The target is an ANTAR domain-containing protein from Streptomyces, or possibly one domain of it: MSESEPERILHLQEEVDQLKEAIASHAVVDQAIGMVVALGRVSPDEGWAVLKEVSQHTNIKLRNVADLILVWGRSGDMPPEIRAELADALERYGPTQIPGAPPAG

The starting binder is a nanobody: QVQLQESGGGLEQAGDSLRLSCAASGLTSSNYYMGWFRQAPGKEREFVAYIFWRGGNTYYTNSVKGRFTISRDNAKNTVYLQMNSLKPEDTAVYYCARAGLRGDPLIEEGYDYWGQGTQVTVSS

Co-folded model of the target and the binder:
Amino acid sequence: MSESEPERILHLQEEVDQLKEAIASHAVVDQAIGMVVALGRVSPDEGWAVLKEVSQHTNIKLRNVADLILVWGRSGDMPPEIRAELADALERYGPTQIPGAPPAG
Amino acid sequence: QVQLQESGGGLEQAGDSLRLSCAASGLTSSNYYMGWFRQAPGKEREFVAYIFWRGGNTYYTNSVKGRFTISRDNAKNTVYLQMNSLKPEDTAVYYCARAGLRGDPLIEEGYDYWGQGTQVTVSS
């Protein structure tokens, strides 16, 4: 027990900040997964895999790939290198029928 | 080469507003984040807000949501931080910074170019 009370308070504040950052990054990724599910007709697990694959192949942080996908969904403006990787990944993963769900129209 | 210069800092009273500017030069694409960080005396530099230049996506730390607005002017290559309803706890040196797509824009380690900072002081 070498940590003083002020040091413990600072450490806990740092942990809270790290947790808030993680929550924010997950939210953006979740939003992008939802867009990939809707546009690519894939399951949520496949949407996650698509994002992960695009991130790995482009060497772009996963959360930043999510931002690019959100921009694409809003404006249609996406860099060619991420668009090509996204299309390639969707070609391999989708379309997928979700068990029990009706096909989209 | 990328160069960033903040301006607009000053002394304000609680409840007042202030707009910071960050002029950027040497940027060759739109695939980057511009961020604002701040450092109060004796504290680590902390994230305030970012904007993704290409898409205009923004994000704010919780303590400034609803009070601060980050925006951009493409023609001037300038990012702004509009700070409304200022509080004494907003007192800090504010830094403008740039991160590429390989950096996490929520943390200072994700940023590869930094301005020199501008002082904002808020008195009660």
């Amino acid at each position: 027990m070498s940590e003083s009370e002020p040091e413990r308070i600072l450490h806990l504040q740092e942990e809270v900040d790290q947790l808030k950052e993680a929550i924010a990054s997950h939210a953006v990724v979740d939003q992008a997964i939802g867009m990939v599910v809707a546009l690519g007709r894939v399951s949520p697990d496949e949407g996650w895999a698509v994002l992960k694959e695009v991130s790995q192949h482009t060497n772009i942080k996963l959360r930043n790939v999510a931002d690019l996908i959100l921009v694409w969904g809003r404006s249609g403006d996406m860099p060619p290198e991420i668009r090509a990787e996204l299309a390639d990944a969707l070609e391999r993963y989708g379309p997928t029928q979700i068990p029990g769900a009706p096909p989209a129209g | 080469q990328v160069q960033l210069q903040e301006s607009g800092g000053g002394l304000e009273q609680a409840g007042d507003s202030l707009r910071l500017s960050c002029a950027a030069s040497g940027l060759t694409s739109s695939n980057y984040y511009m961020g604002w960080f701040r450092q109060a005396p004796g504290k680590e530099r902390e994230f305030v807000a970012y904007i993704f230049w290409r898409g205009g996506n923004t994000y704010y730390t919780n303590s400034v949501k609803g009070r601060f607005t980050i925006s951009r002017d493409n023609a001037k290559n300038t990012v702004y931080l509009q700070m409304n309803s200022l509080k004494p706890e907003d007192t800090a040196v504010y830094y403008c910074a740039r991160a590429g797509l390989r950096g996490d824009p929520l943390i200072e380690e994700g940023y590869d170019y930094w301005g020199q900072g501008t002082q904002v002081t808020v008195s009660s």

The site is mostly helical, centered on target R63, N64, D67, L68, V71 and R74 and flanked by loop residues N59 to K61 and D77 to P79. Numbering runs sequentially along each chain, not by an antibody scheme. All structures and binding effects here are computed rather than measured. Each candidate is made from, and compared with, the best design so far, called the template.

## Candidate 1

What does Y33L+R54F do?

Computed binding goes down. In the template, binder Y33 hydrogen-bonds to and lies against target N64 and D67, while binder R54 forms a salt bridge with target D77 and touches P79. Neither replacement can make those polar bonds, but without a reliable pose the cause is uncertain.

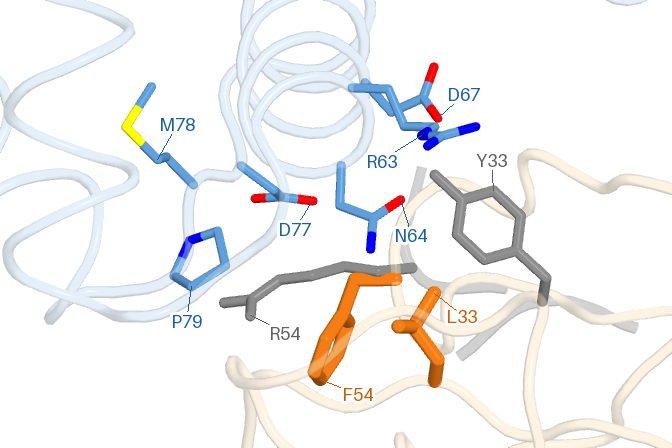
Y33L+R54F near target R63, N64, D67 and D77, with old side chains gray, new ones orange and target residues blue. These views use one predicted model apiece and draw its polar contacts as dashes; the text counts only contacts that most of the models share.

## Candidate 2

How does R54N+P105K fare?

It is a poorer predicted binder, and no dependable pose emerges. Asparagine cannot keep the salt bridge to target D77. Binder P105 rests against target R63, so lysine there may bring like charges together.

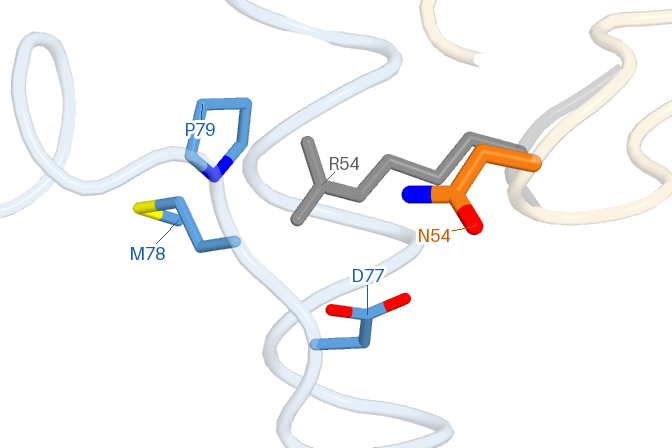
R54N, overlaid on the template's pose, beside target D77, M78 and P79.

## Candidate 3

What follows from Y50K+L106F?

The pair is computed to be unfavorable. Both original residues meet target R63, Y50 through a hydrogen bond and L106 through packing. Lysine might repel that arginine and phenylalanine might crowd it, though the candidate cannot be placed with confidence.

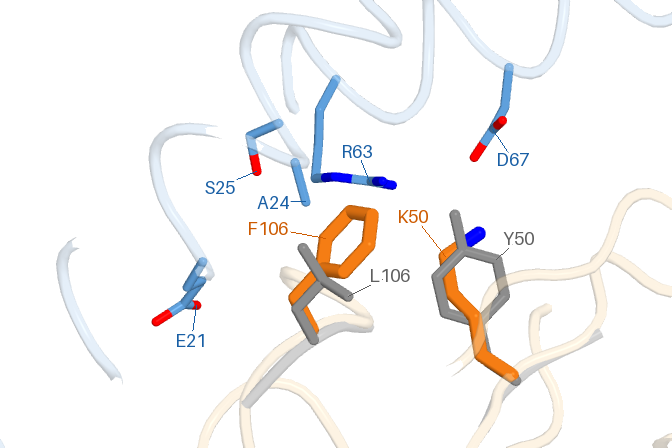
Y50K+L106F, overlaid on the template's pose, near target E21, S25, R63 and D67.

## Candidate 4

Where does R54I+R102N land?

It comes out ahead in the prediction and becomes the template. Binder I54 gives up the salt bridge to target D77 and the contact with P79, only grazing L68 and V71. Binder N102 brushes target N59, K61 and N64, where arginine leaned on N59. Binder Y33 also stops packing against target D67. These thinner contacts do not explain the gain.

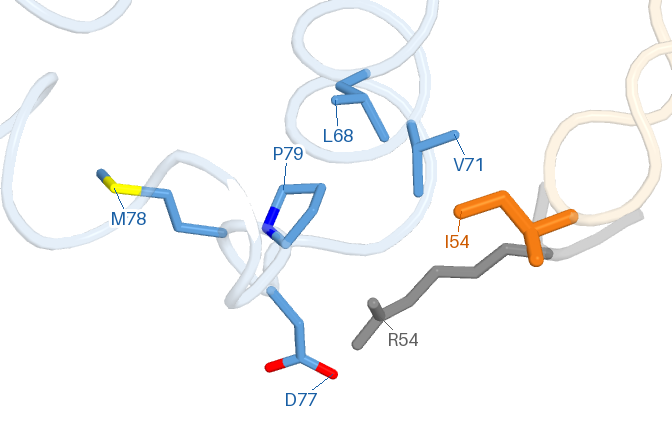
R54I among target L68, V71, D77 and P79.

## Candidate 5

What is the effect of Y33F+Y50F?

Computed binding drops sharply, leaving no trustworthy pose. The rings remain but lose the hydroxyls that link binder Y33 to target N64 and D67, and binder Y50 to target R63. At least one hydroxyl probably matters.

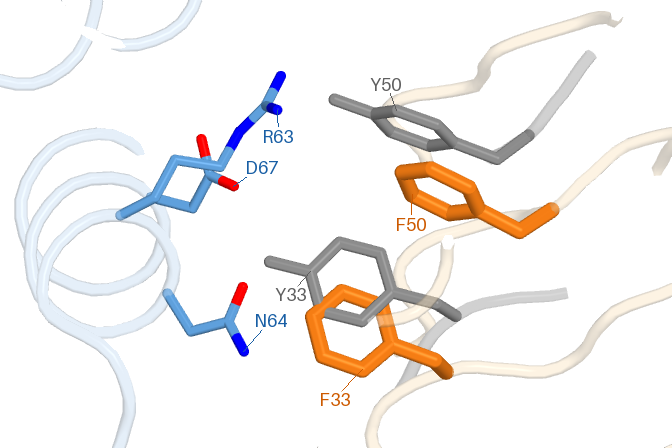
Y33F+Y50F facing target R63, N64 and D67.

## Candidate 6

How does N102R+E108L compare?

It is predicted to diminish binding. Replacing asparagine's light contacts, binder R102 hydrogen-bonds to the backbone of target T58 and lies against I60. Binder position 108 has no lasting contact either way. However, binder L101 loses its backbone bond to target K61 and a contact with E81, and binder Y59 leaves target A24. These losses may outweigh what arginine adds.

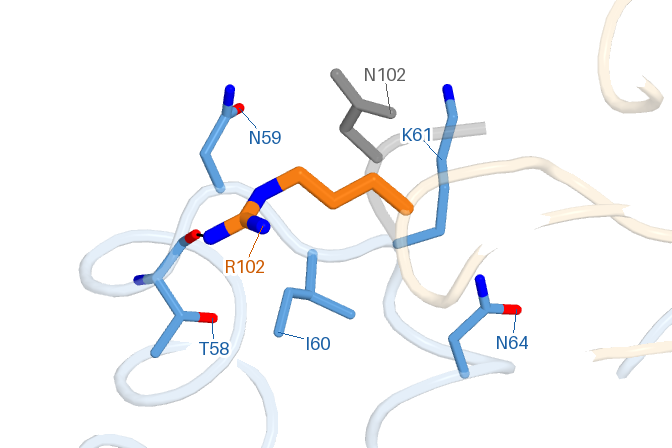
N102R beside target T58, N59, I60 and K61.

## Candidate 7

What happens with G55T+Y59W?

The result is a much poorer predicted binder with no settled pose. The backbone of binder G55 hydrogen-bonds to target R74, perhaps in a shape that only glycine adopts easily. Tryptophan may also be too large where binder Y59 meets target A24.

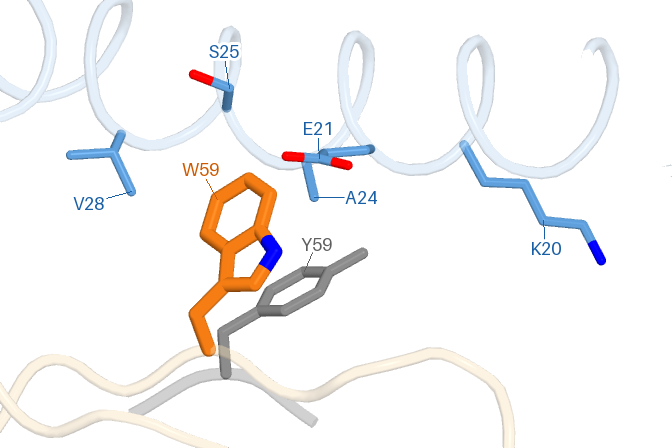
Y59W near target E21, A24, S25 and V28.

## Candidate 8

What does I54F+G103N do?

Computed binding goes up, and both mutations enter the template. Where isoleucine made glancing contact, binder F54 nestles against target V71, D77, M78 and P79. Binder N103 keeps glycine's backbone bond to target N64. Elsewhere, binder N57 gains a bond to the backbone of target D67, and binder L101 loses contact with target E81. A ring covering a largely nonpolar patch plausibly explains the gain, although neither mutation is tested alone.

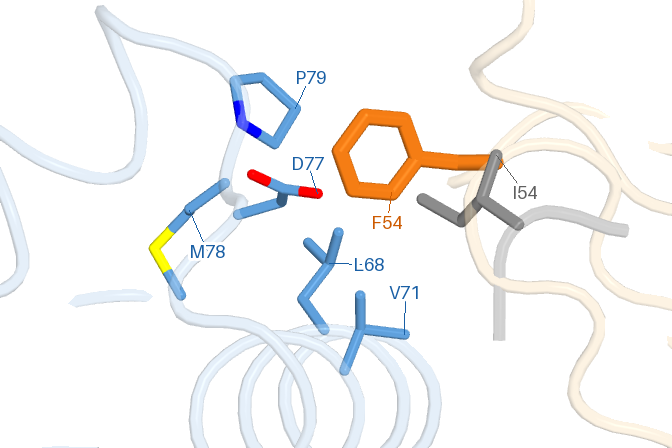
I54F among target V71, D77, M78 and P79.

## Candidate 9

How does F54W+N102H fare?

This candidate comes out behind in the prediction. Binder W54 touches the same target residues as phenylalanine. Binder H102 lies against target N59 and bonds to its backbone, where asparagine only skimmed the loop. The contacts leave the decline unexplained.

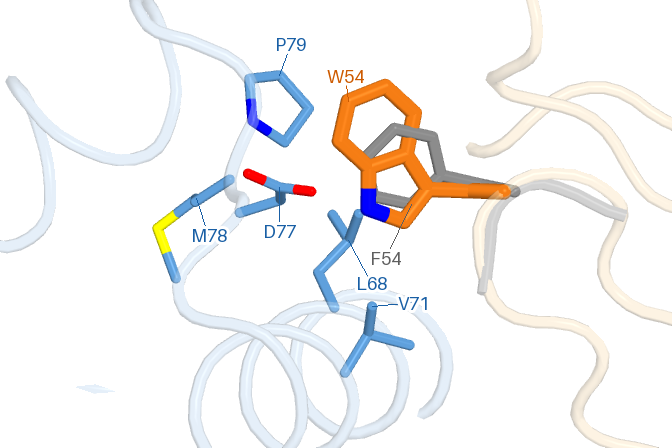
F54W among target V71, D77, M78 and P79.

## Candidate 10

What follows from Y50V+A99V?

The pair is predicted to boost binding and is carried into the template. Binder Y50's hydrogen bonds, by now to both target R63 and D67, disappear, and neither V50 nor position 99 holds a steady contact. Meanwhile, binder Y59 leaves target A24 to pack against and hydrogen-bond with D67. The smaller residue at 50 may make room for this shift, though A99V could also contribute.

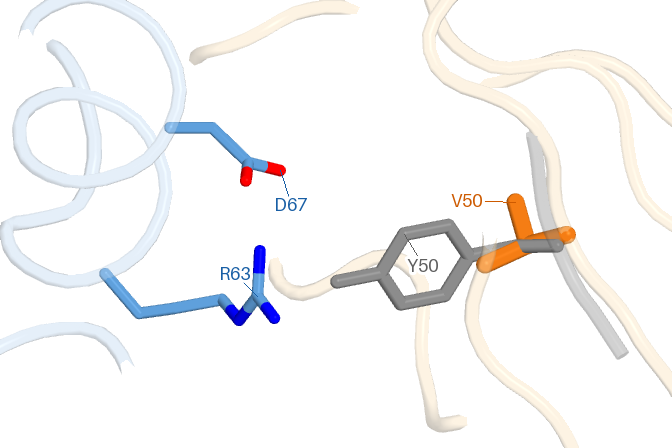
Y50V near target R63 and D67.

## Candidate 11

Where does F52Y+N57Y land?

It falls far behind in the prediction, without a credible pose. In the template, binder F52 sits against target D67, L68 and V71, while binder N57 hydrogen-bonds to target D67 and R74. An added hydroxyl may fit poorly at 52, and a bulky ring at 57 probably cannot reproduce the small amide's bonds.

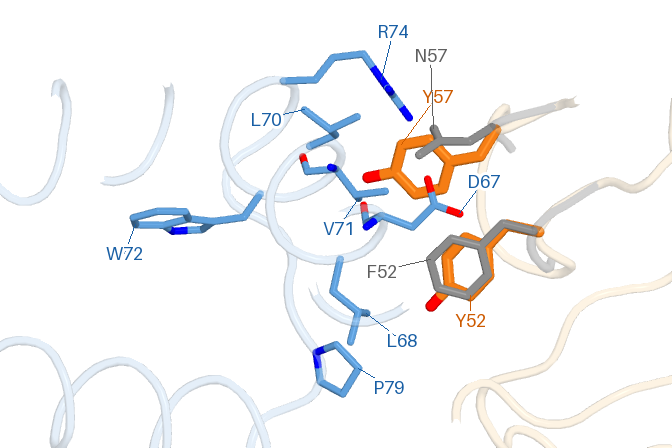
F52Y+N57Y, overlaid on the template's pose, near target D67, L68, V71 and R74.

## Candidate 12

What is the effect of Y33V+F54H?

It is computed to be strongly unfavorable, and its placement is uncertain. Valine cannot supply tyrosine's hydrogen bonds to target N64 and D67. Histidine, more polar than phenylalanine, may be less suited to target V71, M78 and P79.

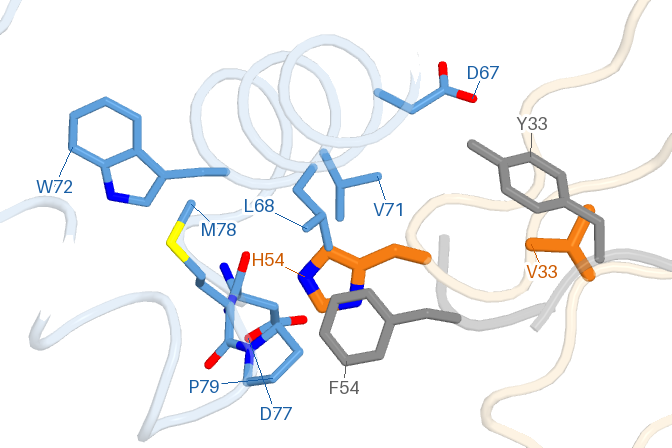
Y33V+F54H, overlaid on the template's pose, near target D67, V71, M78 and P79.

## Candidate 13

How does F52V+G55L compare?

Computed binding goes down steeply, and no reliable pose is found. Valine probably covers less of target D67, L68 and V71 than the ring does. Leucine, like threonine earlier, may disturb the backbone bond from binder position 55 to target R74.

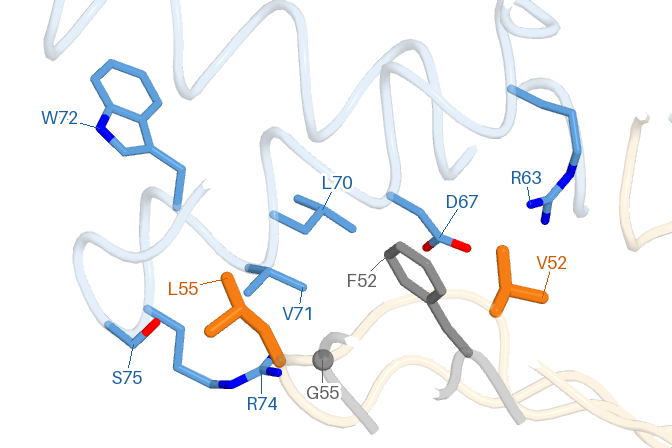
F52V+G55L, overlaid on the template's pose, near target D67, L70, V71 and R74.

## Candidate 14

What happens with F52V+N103Y?

This is a far poorer predicted binder. Binder V52 scarcely reaches target D67, L68 and V71, which phenylalanine covers. Binder Y103 keeps the backbone bond to target N64, and binder N31 gains a hydrogen bond to target E81. Lost packing at 52 is the likelier cause, though tyrosine's bulk at 103 cannot be excluded.

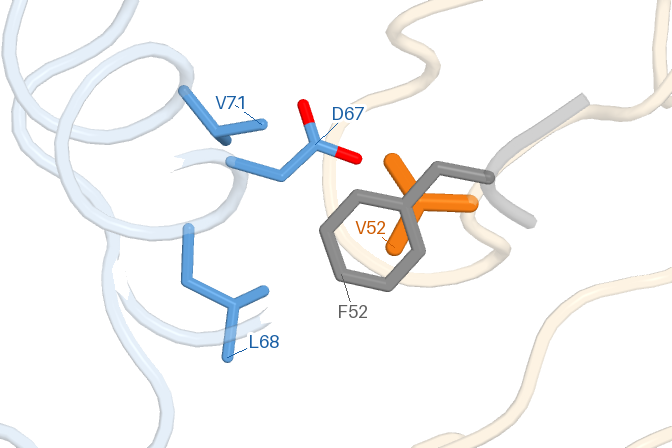
F52V facing target D67, L68 and V71.

## Candidate 15

What does F54T+Y59F do?

It is predicted to diminish binding greatly. With the pose unresolved, the template offers the clues. Threonine seems too small to span target V71 and D77 to P79, and binder F59 lacks the hydroxyl that bonds to target D67.

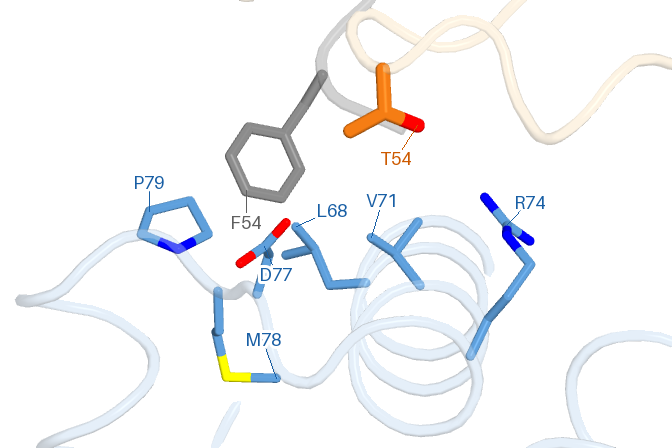
F54T, overlaid on the template's pose, near target V71, D77, M78 and P79.

## Candidate 16

How does L101W+D104E fare?

The prediction puts it far behind, with no clear pose. Binder L101 lies against target I60 while its backbone bonds to K61 and N64, an arrangement tryptophan could pry apart. Binder D104 only grazes target K61 and R63, so glutamate's part is harder to judge.

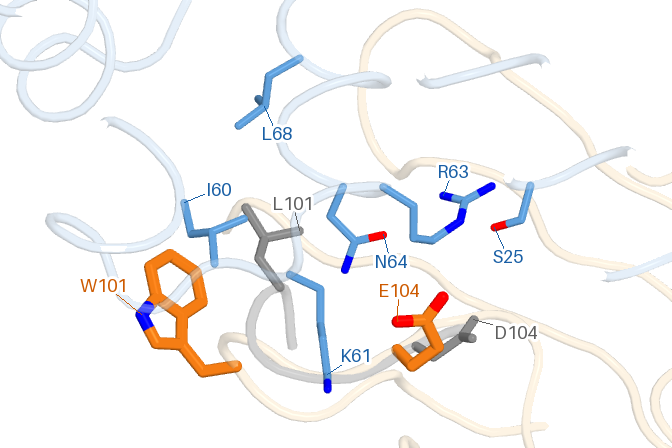
L101W+D104E, overlaid on the template's pose, near target I60, K61, R63 and N64.

## What the predictions favor

The best design is candidate 10, which carries Y50V+R54F+A99V+R102N+G103N. It is a far better predicted binder than the start, though its interface is modelled with only moderate confidence.

Its sequence is: QVQLQESGGGLEQAGDSLRLSCAASGLTSSNYYMGWFRQAPGKEREFVAVIFWFGGNTYYTNSVKGRFTISRDNAKNTVYLQMNSLKPEDTAVYYCARVGLNNDPLIEEGYDYWGQGTQVTVSS

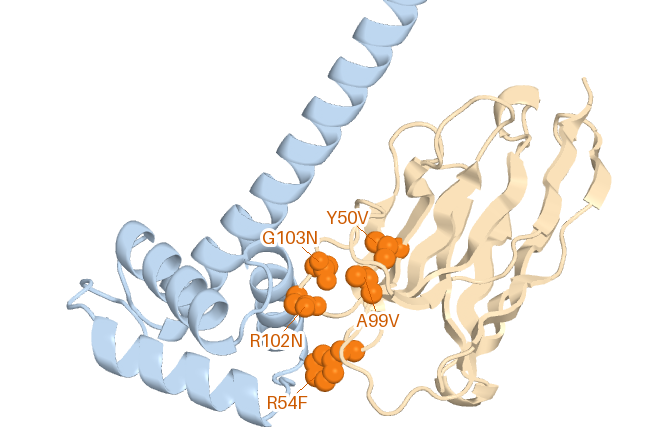
The whole final complex, with the target pale blue, the binder pale orange and side chains that differ from the start as orange spheres.

Because the mutations come in pairs, lessons about single positions remain inferences. At the polar center of the site, the predictions favor hydrogen-bonding side chains: binder Y33 for target N64 and D67, binder N57 for target D67 and R74, and binder Y59 for target D67, with its ring against V28. Alongside, they favor phenylalanine at binder positions 52 and 54, covering target L68, V71, M78 and P79.

They also favor keeping the backbone bonds from binder G55 to target R74, from binder L101 to target K61 and N64, and from binder N103 to target N64. Binder L101 and P105 add nonpolar packing against target I60 and R63, respectively. Binder positions 50 and 102 appear to need little direct contact, and valine and asparagine serve there.

The predictions argue against replacing binder Y33 or G55, shrinking F52, putting a small polar residue at 54, enlarging N57 or L101, or placing lysine beside target R63.